The target is a 2-isopropylmalate synthase LeuA allosteric (dimerisation) domain-containing protein from Actinomycetota.

Target sequence: MFERPAIISIEESAAEDHTRVAITLSWHDERYRGEAVGLSDPALRPRLVGEATLRAVEQVAHNRIRLRLGAVATTDLGPSQVAMAQVELDGDNGPFVGSALLKDRDASAATVRAVLDAINRRLEQVL

Starting nanobody, numbered sequentially along its chain: QVQLQESGGGLVQAGGSLRLSCAASGSSASTYPVGWYRQAPGKEREFVAGIISADITGYADSVKGRFTISRDNAKNTVYLQMNSLKPEDTAVYYCAVGIFYLTSSGGLSGTYPAYWGQGTQVTVSS

Co-folded model of the target and the binder:
């Protein structure tokens, strides 16, 4: 089983007109942080989480890769809710897709896991 | 719900200056993250500059040192001061709000505009 970055924290702070999300990942006893900021709009929140996650992943890879978020969504799959993410890597064929079940209705955590799931195999090649 | 209106475009000779304005309406908030983008004929829209506050801004490499982004919160307006203009700066300039990421140096880069203005044409003649 290949080692993968672990989620340390998901921090969200909302002001009246903008929301900031920061994702901290751990990899080999080091911590890597990514941040995104955007309108305080619930429809944009999943994408804000996904963008911050990609920035953290780029730090884990020491900026050797460039990642773009294609799409994020949450959907029902039978009795479960699933977060899905579509991620693109500059200079490579894509897109890559990942998914994760929501636990305790935590869409943010599931979104982070879905983004990581989308790119895990490519991370193995860089890390 | 947020409406954006650009102004200040026009025709200018190379080496000249223009100041673009982006006025926002439809919300009482004055600290929206705002970005400027541009689209030259036959090219994709590209990020030019973004701002949250005077201390949190970011610029595309092609415009660093020549363009300055600022905002007047009292007027709910974001400005793009464009100096030392080159013919390759010719494009339709759009302001947008949406999602921006913070670079490792603490700067700002645009990634996902959600609401756009109508655009203003900037033409730089040689």
């Amino acid at each position: 089983m290949f080692e993968r970055p672990a989620i340390i924290s998901i921090e969200e702070s909302a002001a009246e007109d903008h929301t900031r999300v920061a994702i901290t990942l751990s990899w080999h006893d080091e911590r890597y942080r990514g941040e995104a900021v955007g309108l305080s709009d619930p429809a944009l929140r999943p994408r804000l989480v996904g963008e911050a996650t990609l920035r953290a992943v780029e730090q884990v890879a020491h900026n050797r890769i460039r990642l773009r978020l294609g799409a994020v969504a949450t959907t029902d799959l039978g009795p479960s809710q699933v977060a899905m993410a579509q991620v693109e890597l500059d200079g490579d064929n894509g897109p890559f897709v990942g998914s994760a079940l929501l636990k305790d209705r935590d869409a943010s955590a599931a979104t982070v896991r879905a983004v990581l799931d989308a790119i895990n195999r490519r991370l193995e090649q860089v890390l | 719900q947020v409406q954006l209106q650009e102004s200040g475009g026009g025709l200018v000779q190379a080496g000249g200056s223009l100041r673009l304005s982006c006025a926002a309406s439809g919300s009482s908030a004055s600290t929206y993250p705002v970005g400027w983008y541009r689209q030259a004929p036959g090219k994709e829209r590209e990020f030019v500059a973004g701002i949250i506050s005077a201390d949190i801004t970011g610029y595309a490499d092609s415009v660093k040192g020549r363009f300055t982004i600022s905002r007047d919160n009292a007027k709910n307006t974001v400005y793009l001061q464009m100096n030392s203009l080159k013919p390759e700066d010719t494009a339709v300039y759009y302001c947008a709000v949406g999602i921006f990421y913070l670079t490792s140096s603490g700067g700002l880069s645009g990634t996902y505009p959600a609401y756009w203005g109508q655009g203003t044409q900037v033409t730089v003649s040689s």

All structures and binding outcomes here are predictions, and none has been measured.

Problem: The template, meaning the best design so far, is the starting nanobody. Its CDR1 residue P33 touches target H18 and G38, and its CDR3 residue I99 lies against target helix residues R47, L48 and E51. With P33Y/I99L, is binding tightened or loosened?

Solution: Greatly loosened, by the look of the prediction. The variant has no reliable placement on the target. Tyrosine may be too large, or leucine the wrong shape, but the two mutations cannot be judged separately.

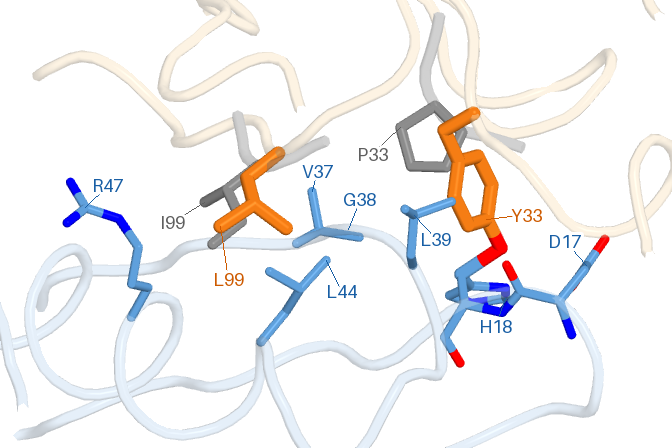
I99L and P33Y near target H18, G38 and R47, with old side chains gray, new ones orange and target residues blue. Dashes in these pictures mark polar contacts in a single prediction; the text follows the consensus of the predictions, so the two can differ.

Problem: In CDR3, G98 and L102 make backbone hydrogen bonds with target L39 and E35, and T111 hydrogen-bonds to target E51. Does G98F/L102P/T111I improve complementarity?

Solution: No, predicted binding worsens sharply, with no dependable bound structure. Any of the three could be responsible: phenylalanine adds bulk where there was no side chain, proline cannot donate a backbone hydrogen bond, and isoleucine lacks threonine's hydroxyl.

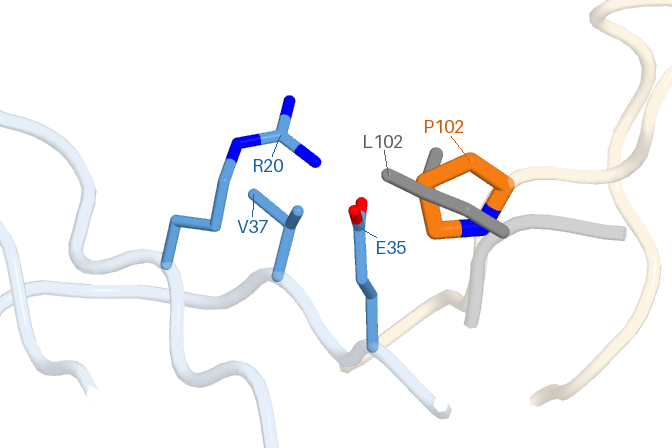
L102P beside target R20, E35 and V37.

Problem: Binder P33 sits against target H18 and G38, while G98 pairs with the backbone of target L39. Is P33A/G98L tolerated without loss of affinity?

Solution: No, much of the predicted affinity is lost, and the binding mode is uncertain. Both variants that replace G98 fare badly, suggesting little room there, although neither changes it alone.

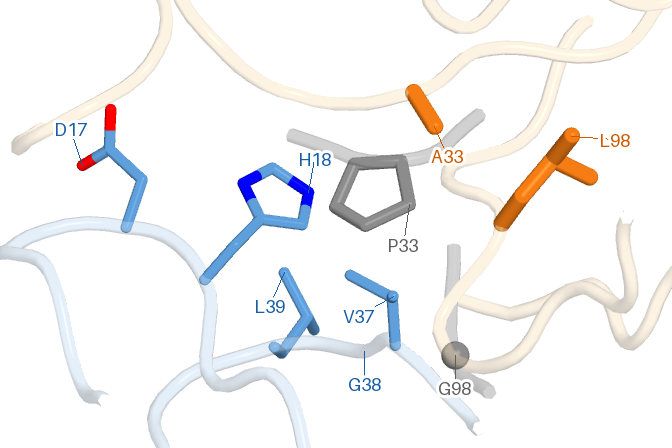
P33A and G98L near target H18, G38 and L39.

Problem: T31 in CDR1 hydrogen-bonds to target loop residue D17 through both backbone and side chain. Would the T31I variant bind more weakly than the template, or more strongly?

Solution: More weakly, the prediction says. I31 makes no lasting target contact and the binder shifts, separating its A29 from target D17 and its I99 and T111 from target E51. A hydrocarbon side chain is a poor partner for aspartate, so an anchor has probably been lost.

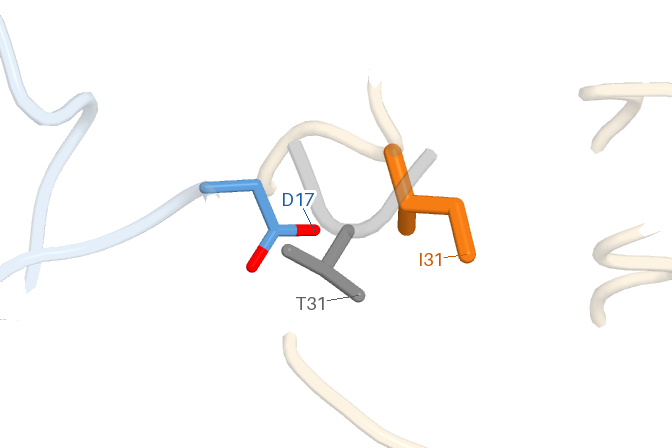
T31I and target D17, with the old binder overlaid on the new pose.

Problem: In CDR3, Y101 rests against target R55, L102 pairs with target E35, and Y115 touches target L39 and hydrogen-bonds to D41. Would Y101L/L102A/Y115D bind better or worse than the template?

Solution: Far worse, as modelled, with no trustworthy pose. Smaller side chains at 101 and 102 may cover too little surface, and the new aspartate may repel target D41.

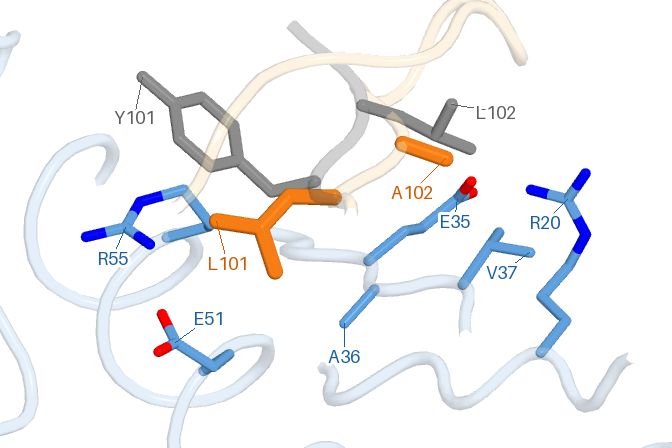
Y101L and L102A near target E35, V37 and R55.

Problem: The ring of binder Y101 lies against R55 on a target helix. What happens to affinity when Y101K is introduced?

Solution: Predicted affinity holds about steady, and the template stays. K101 still lies along target R55 despite their like charges, and binder I52 gains contact with target H18. Lysine's long hydrocarbon stem may stand in for the ring.

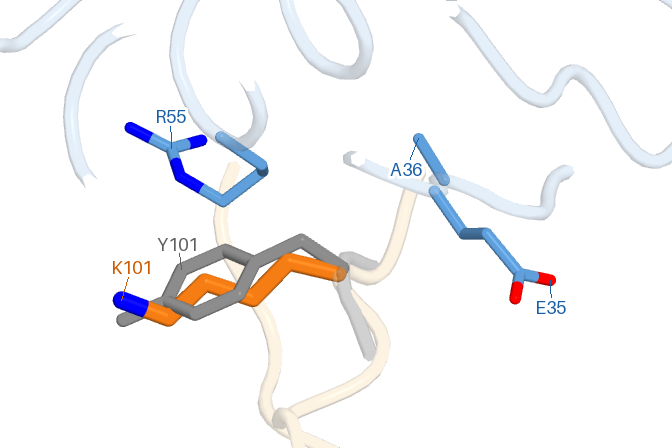
Y101K beside target E35, A36 and R55.

Problem: Binder Y115 contacts target loop residue L39 and hydrogen-bonds to nearby D41. With Y115Q, is binding tightened or loosened?

Solution: Seemingly neither in the prediction, so the mutation is not kept. Q115 only grazes target L39 and makes no bond to D41, suggesting that this hydrogen bond contributes little.

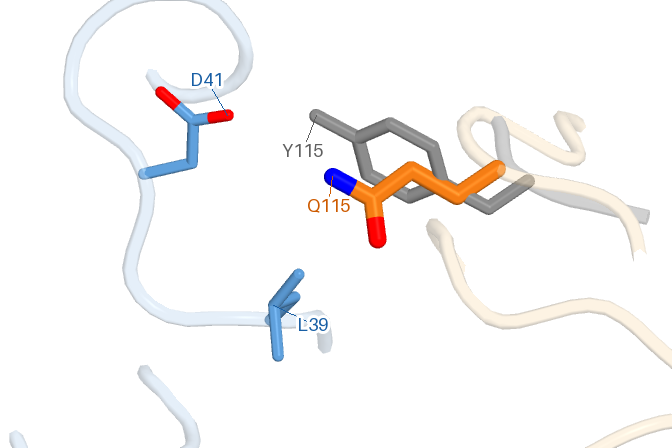
Y115Q beside target L39 and D41.

Problem: Binder L102 meets target strand residue E35 through both a backbone hydrogen bond and close packing. Does L102I improve complementarity?

Solution: Yes, predicted binding improves, and this variant becomes the template. I102 makes the same contacts, so they do not explain the gain. Isoleucine branches next to the backbone and favors an extended conformation, which may steady the pairing with the target strand.

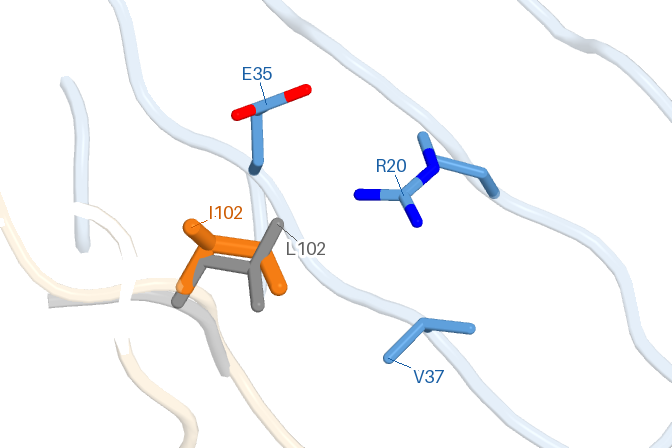
L102I beside target R20, E35 and V37.

Problem: F100 in CDR3 makes a backbone hydrogen bond with target strand residue V37. Is F100H tolerated without loss of affinity?

Solution: No, predicted affinity is lost. The backbone bond survives, but binder A114 loses target L44 and Y115 loses its bond to target D41. The phenyl ring may support the loop's shape in a way that the smaller, more polar histidine cannot.

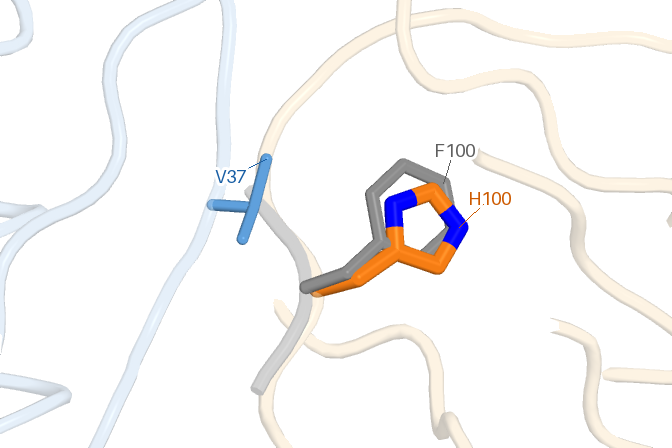
F100H beside target V37.

Problem: L108 in CDR3 only brushes target V37. Would the L108V variant bind more weakly than the template, or more strongly?

Solution: Much more weakly, according to the prediction. V108 has no persistent target contact, and binder Y115 loses its apparently dispensable bond to target D41. These small changes do not explain so large a drop; perhaps leucine helps hold CDR3 in shape.

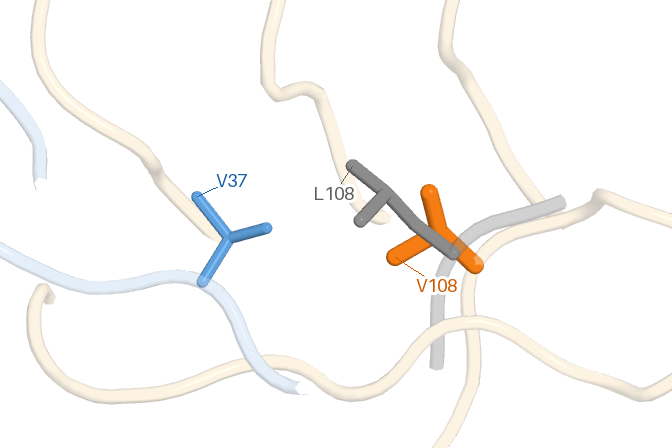
L108V near target V37.

Problem: Binder P33 touches target H18 and G38, and I52 in CDR2 touches target V37. Would P33V/I52V bind better or worse than the template?

Solution: Neither; it is predicted to be about the same and is not adopted. V33 contacts target V37 and G38, and V52 still reaches V37. In CDR1, S30 gains a hydrogen bond to target D17 as T31 lets go, and Y32 trades target L39 for H18. The gains and losses may cancel.

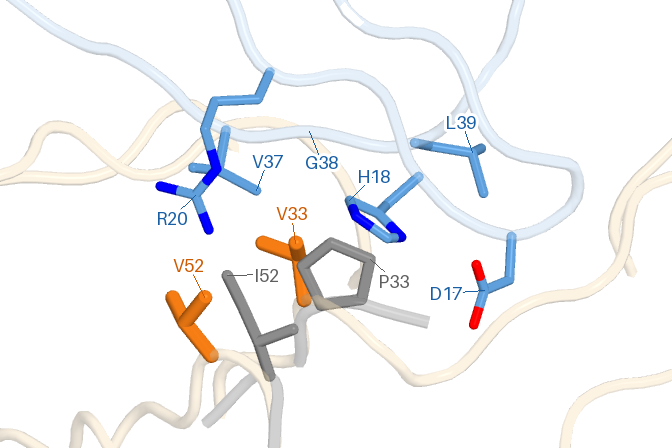
P33V and I52V near target H18, V37 and G38.

Problem: Binder P33 contacts target H18 and G38, I99 contacts target R47, L48 and E51, and S109 in CDR3 has no regular target partner. What happens to affinity when P33V/I99V/S109G is introduced?

Solution: Predicted affinity rises, and all three mutations enter the template. V99 keeps isoleucine's partners and adds target L44, V33 lies against target V37 and G38, and G109 makes no lasting contact. CDR1 rearranges as in the previous variant. The shorter valine at 99 may seat better against the helix, though this variant cannot divide the credit.

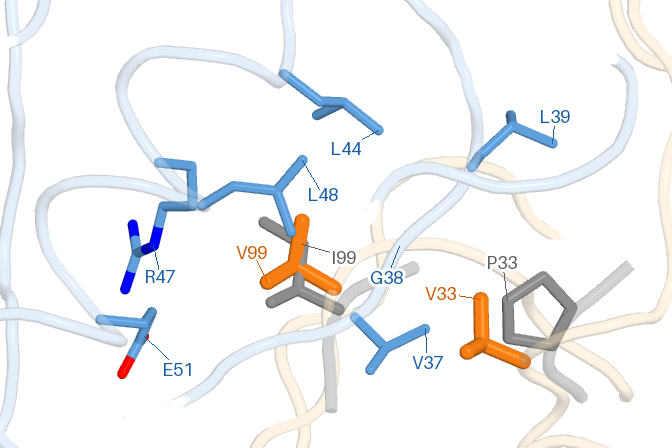
I99V and P33V near target V37, G38, L44, R47, L48 and E51.

Problem: Binder I52 lies against target V37, while G107 in CDR3 makes no sustained target contact. With I52V/G107E, is binding tightened or loosened?

Solution: Tightened, by the look of the prediction, and both mutations join the template. V52 only skims target R20 and V37, and E107 finds no stable partner. Binder I102 gains target V37 as V33 loses it, and hydrogen bonds from S30 to the target D17 backbone and from Y115 to target D41 disappear. These contacts offer no clear explanation for the gain.

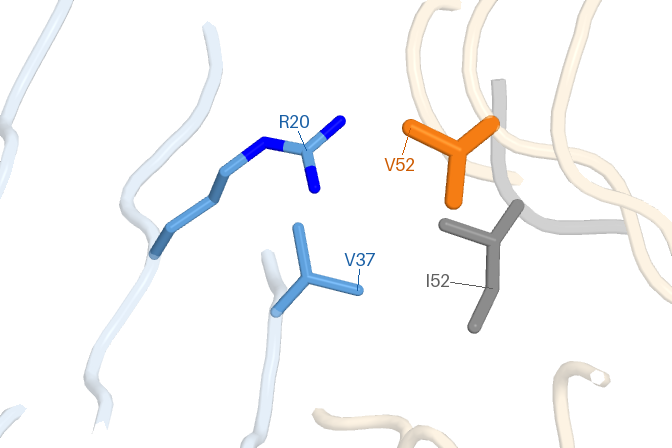
I52V near target R20 and V37.

Problem: Binder Y32 touches target D17 and H18, Y101 rests against target R55, and L108 lightly contacts target V37. Does Y32D/Y101K/L108F improve complementarity?

Solution: No, predicted binding worsens greatly. D32 hydrogen-bonds to target H18 but sits near the like-charged D17, K101 lies beside target R55, and F108 makes no steady contact. Binder Y112 and A114 both lose target L44. Since Y101K alone was neutral in an earlier template, the other two mutations are likelier causes.

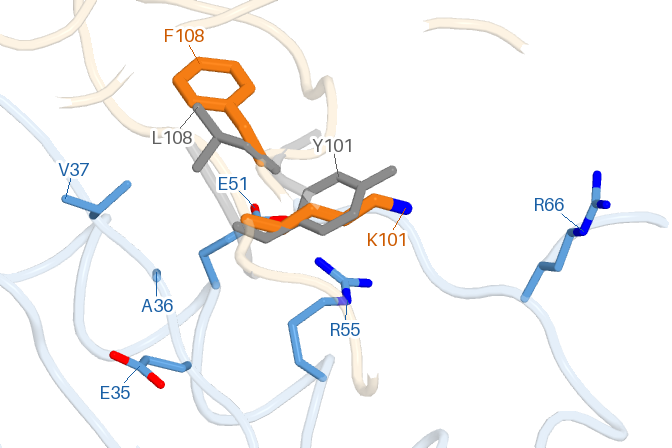
Y101K and L108F near target E35, V37 and R55.

Problem: Binder Y32 contacts target D17 and H18, and V99 nestles among target L44, R47, L48 and E51. Is Y32L/V99P tolerated without loss of affinity?

Solution: No, predicted affinity drops. L32 no longer holds the target, and P99 retains only L48. Hydrogen bonds from binder G98 to target L39 and from T111 to target E51 are lost, as is the contact of Y112 with target L44. Proline may distort the CDR3 backbone, although losing the Y32 ring could also matter.

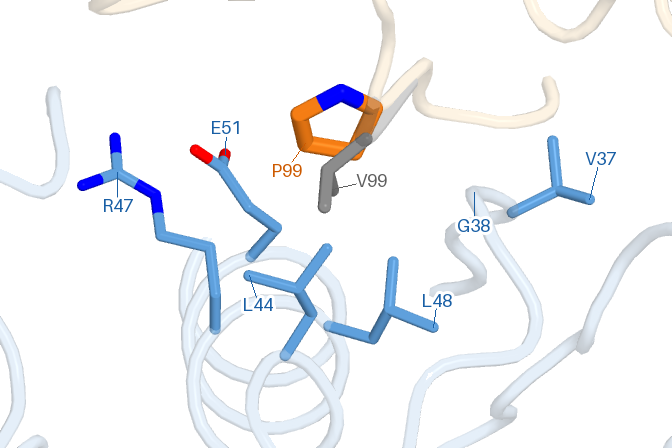
V99P near target L44, R47, L48 and E51.

Problem: Binder V99 touches L44, R47, L48 and E51 along the target helix. Would the V99I variant bind more weakly than the template, or more strongly?

Solution: More weakly, most likely, going by the prediction. I99 loses target E51 and binder Y112 loses target L44, though Y101 gains target R66. This lone reversal supports valine's part in the earlier improvement, and suggests that one extra carbon crowds the site.

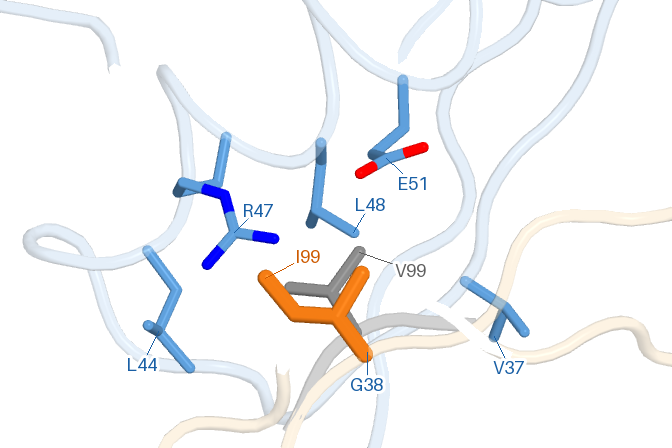
V99I near target L44, R47, L48 and E51.

Problem: Binder Y32 touches target D17 and H18, F100 pairs with the backbone of target V37, and Y101 contacts target R55. Would Y32T/F100W/Y101E bind better or worse than the template?

Solution: Far worse, as computed. T32 hydrogen-bonds to target D17, W100 keeps the backbone bond, and E101 forms salt bridges with target R55 and R66. Yet binder T111 loses its bond to target E51, and Y112 loses target L44. Bulky tryptophan may disturb CDR3, but no mutation is isolated, and the attractive charge pairs do not rescue the combination.

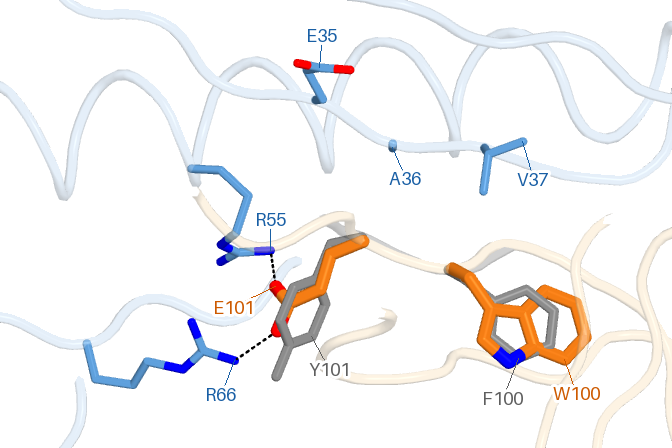
Y101E and F100W near target V37, R55 and R66.

Problem: Binder Y32 contacts target D17 and H18, Y101 contacts target R55, and I102 pairs with target E35 while touching V37. What happens to affinity when Y32T/Y101L/I102R is introduced?

Solution: Predicted affinity falls steeply, and no credible complex emerges. Arginine might suit target E35, but target R20 is also nearby and could repel it. The removal of two aromatic rings is another possible cause.

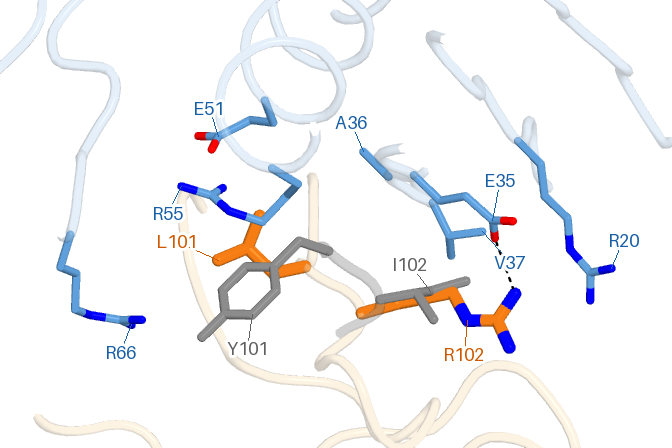
I102R and Y101L near target R20, E35, V37 and R55.

The best design overall carries P33V/I52V/I99V/L102I/G107E/S109G. It is predicted to bind far better than the starting nanobody, with a confidently modelled interface.

Final sequence: QVQLQESGGGLVQAGGSLRLSCAASGSSASTYVVGWYRQAPGKEREFVAGIVSADITGYADSVKGRFTISRDNAKNTVYLQMNSLKPEDTAVYYCAVGVFYITSSGELGGTYPAYWGQGTQVTVSS

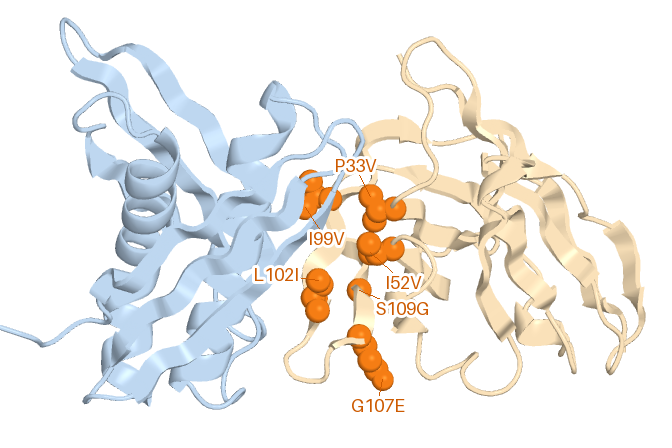
The final complex, with the target pale blue, the binder pale orange and side chains that differ from the start as orange spheres.

The predictions favor a CDR3 whose backbone pairs with target L39, V37 and E35 through binder positions 98, 100 and 102. Glycine at 98, phenylalanine at 100 and isoleucine at 102 are the preferred set. Against the target helix, they favor a compact valine at 99, a threonine at 111 to hydrogen-bond with E51, and Y112 and A114 covering L44. In CDR1, they favor a hydroxyl partner for target D17, here S30, with Y32 against target D17 and H18 and a modest side chain at 33.

Binder positions 101 and 115 appear more forgiving, accepting lysine and glutamine respectively. Leucine at 108 is worth keeping despite its slight target contact. The predictions disfavor isoleucine at 31, histidine at 100 and valine at 108 and, less certainly because they were tested only in combinations, bulk at 98 and proline at 99 or 102. New salt bridges are no guarantee of better predicted binding when the hold on target L44 and E51 slips.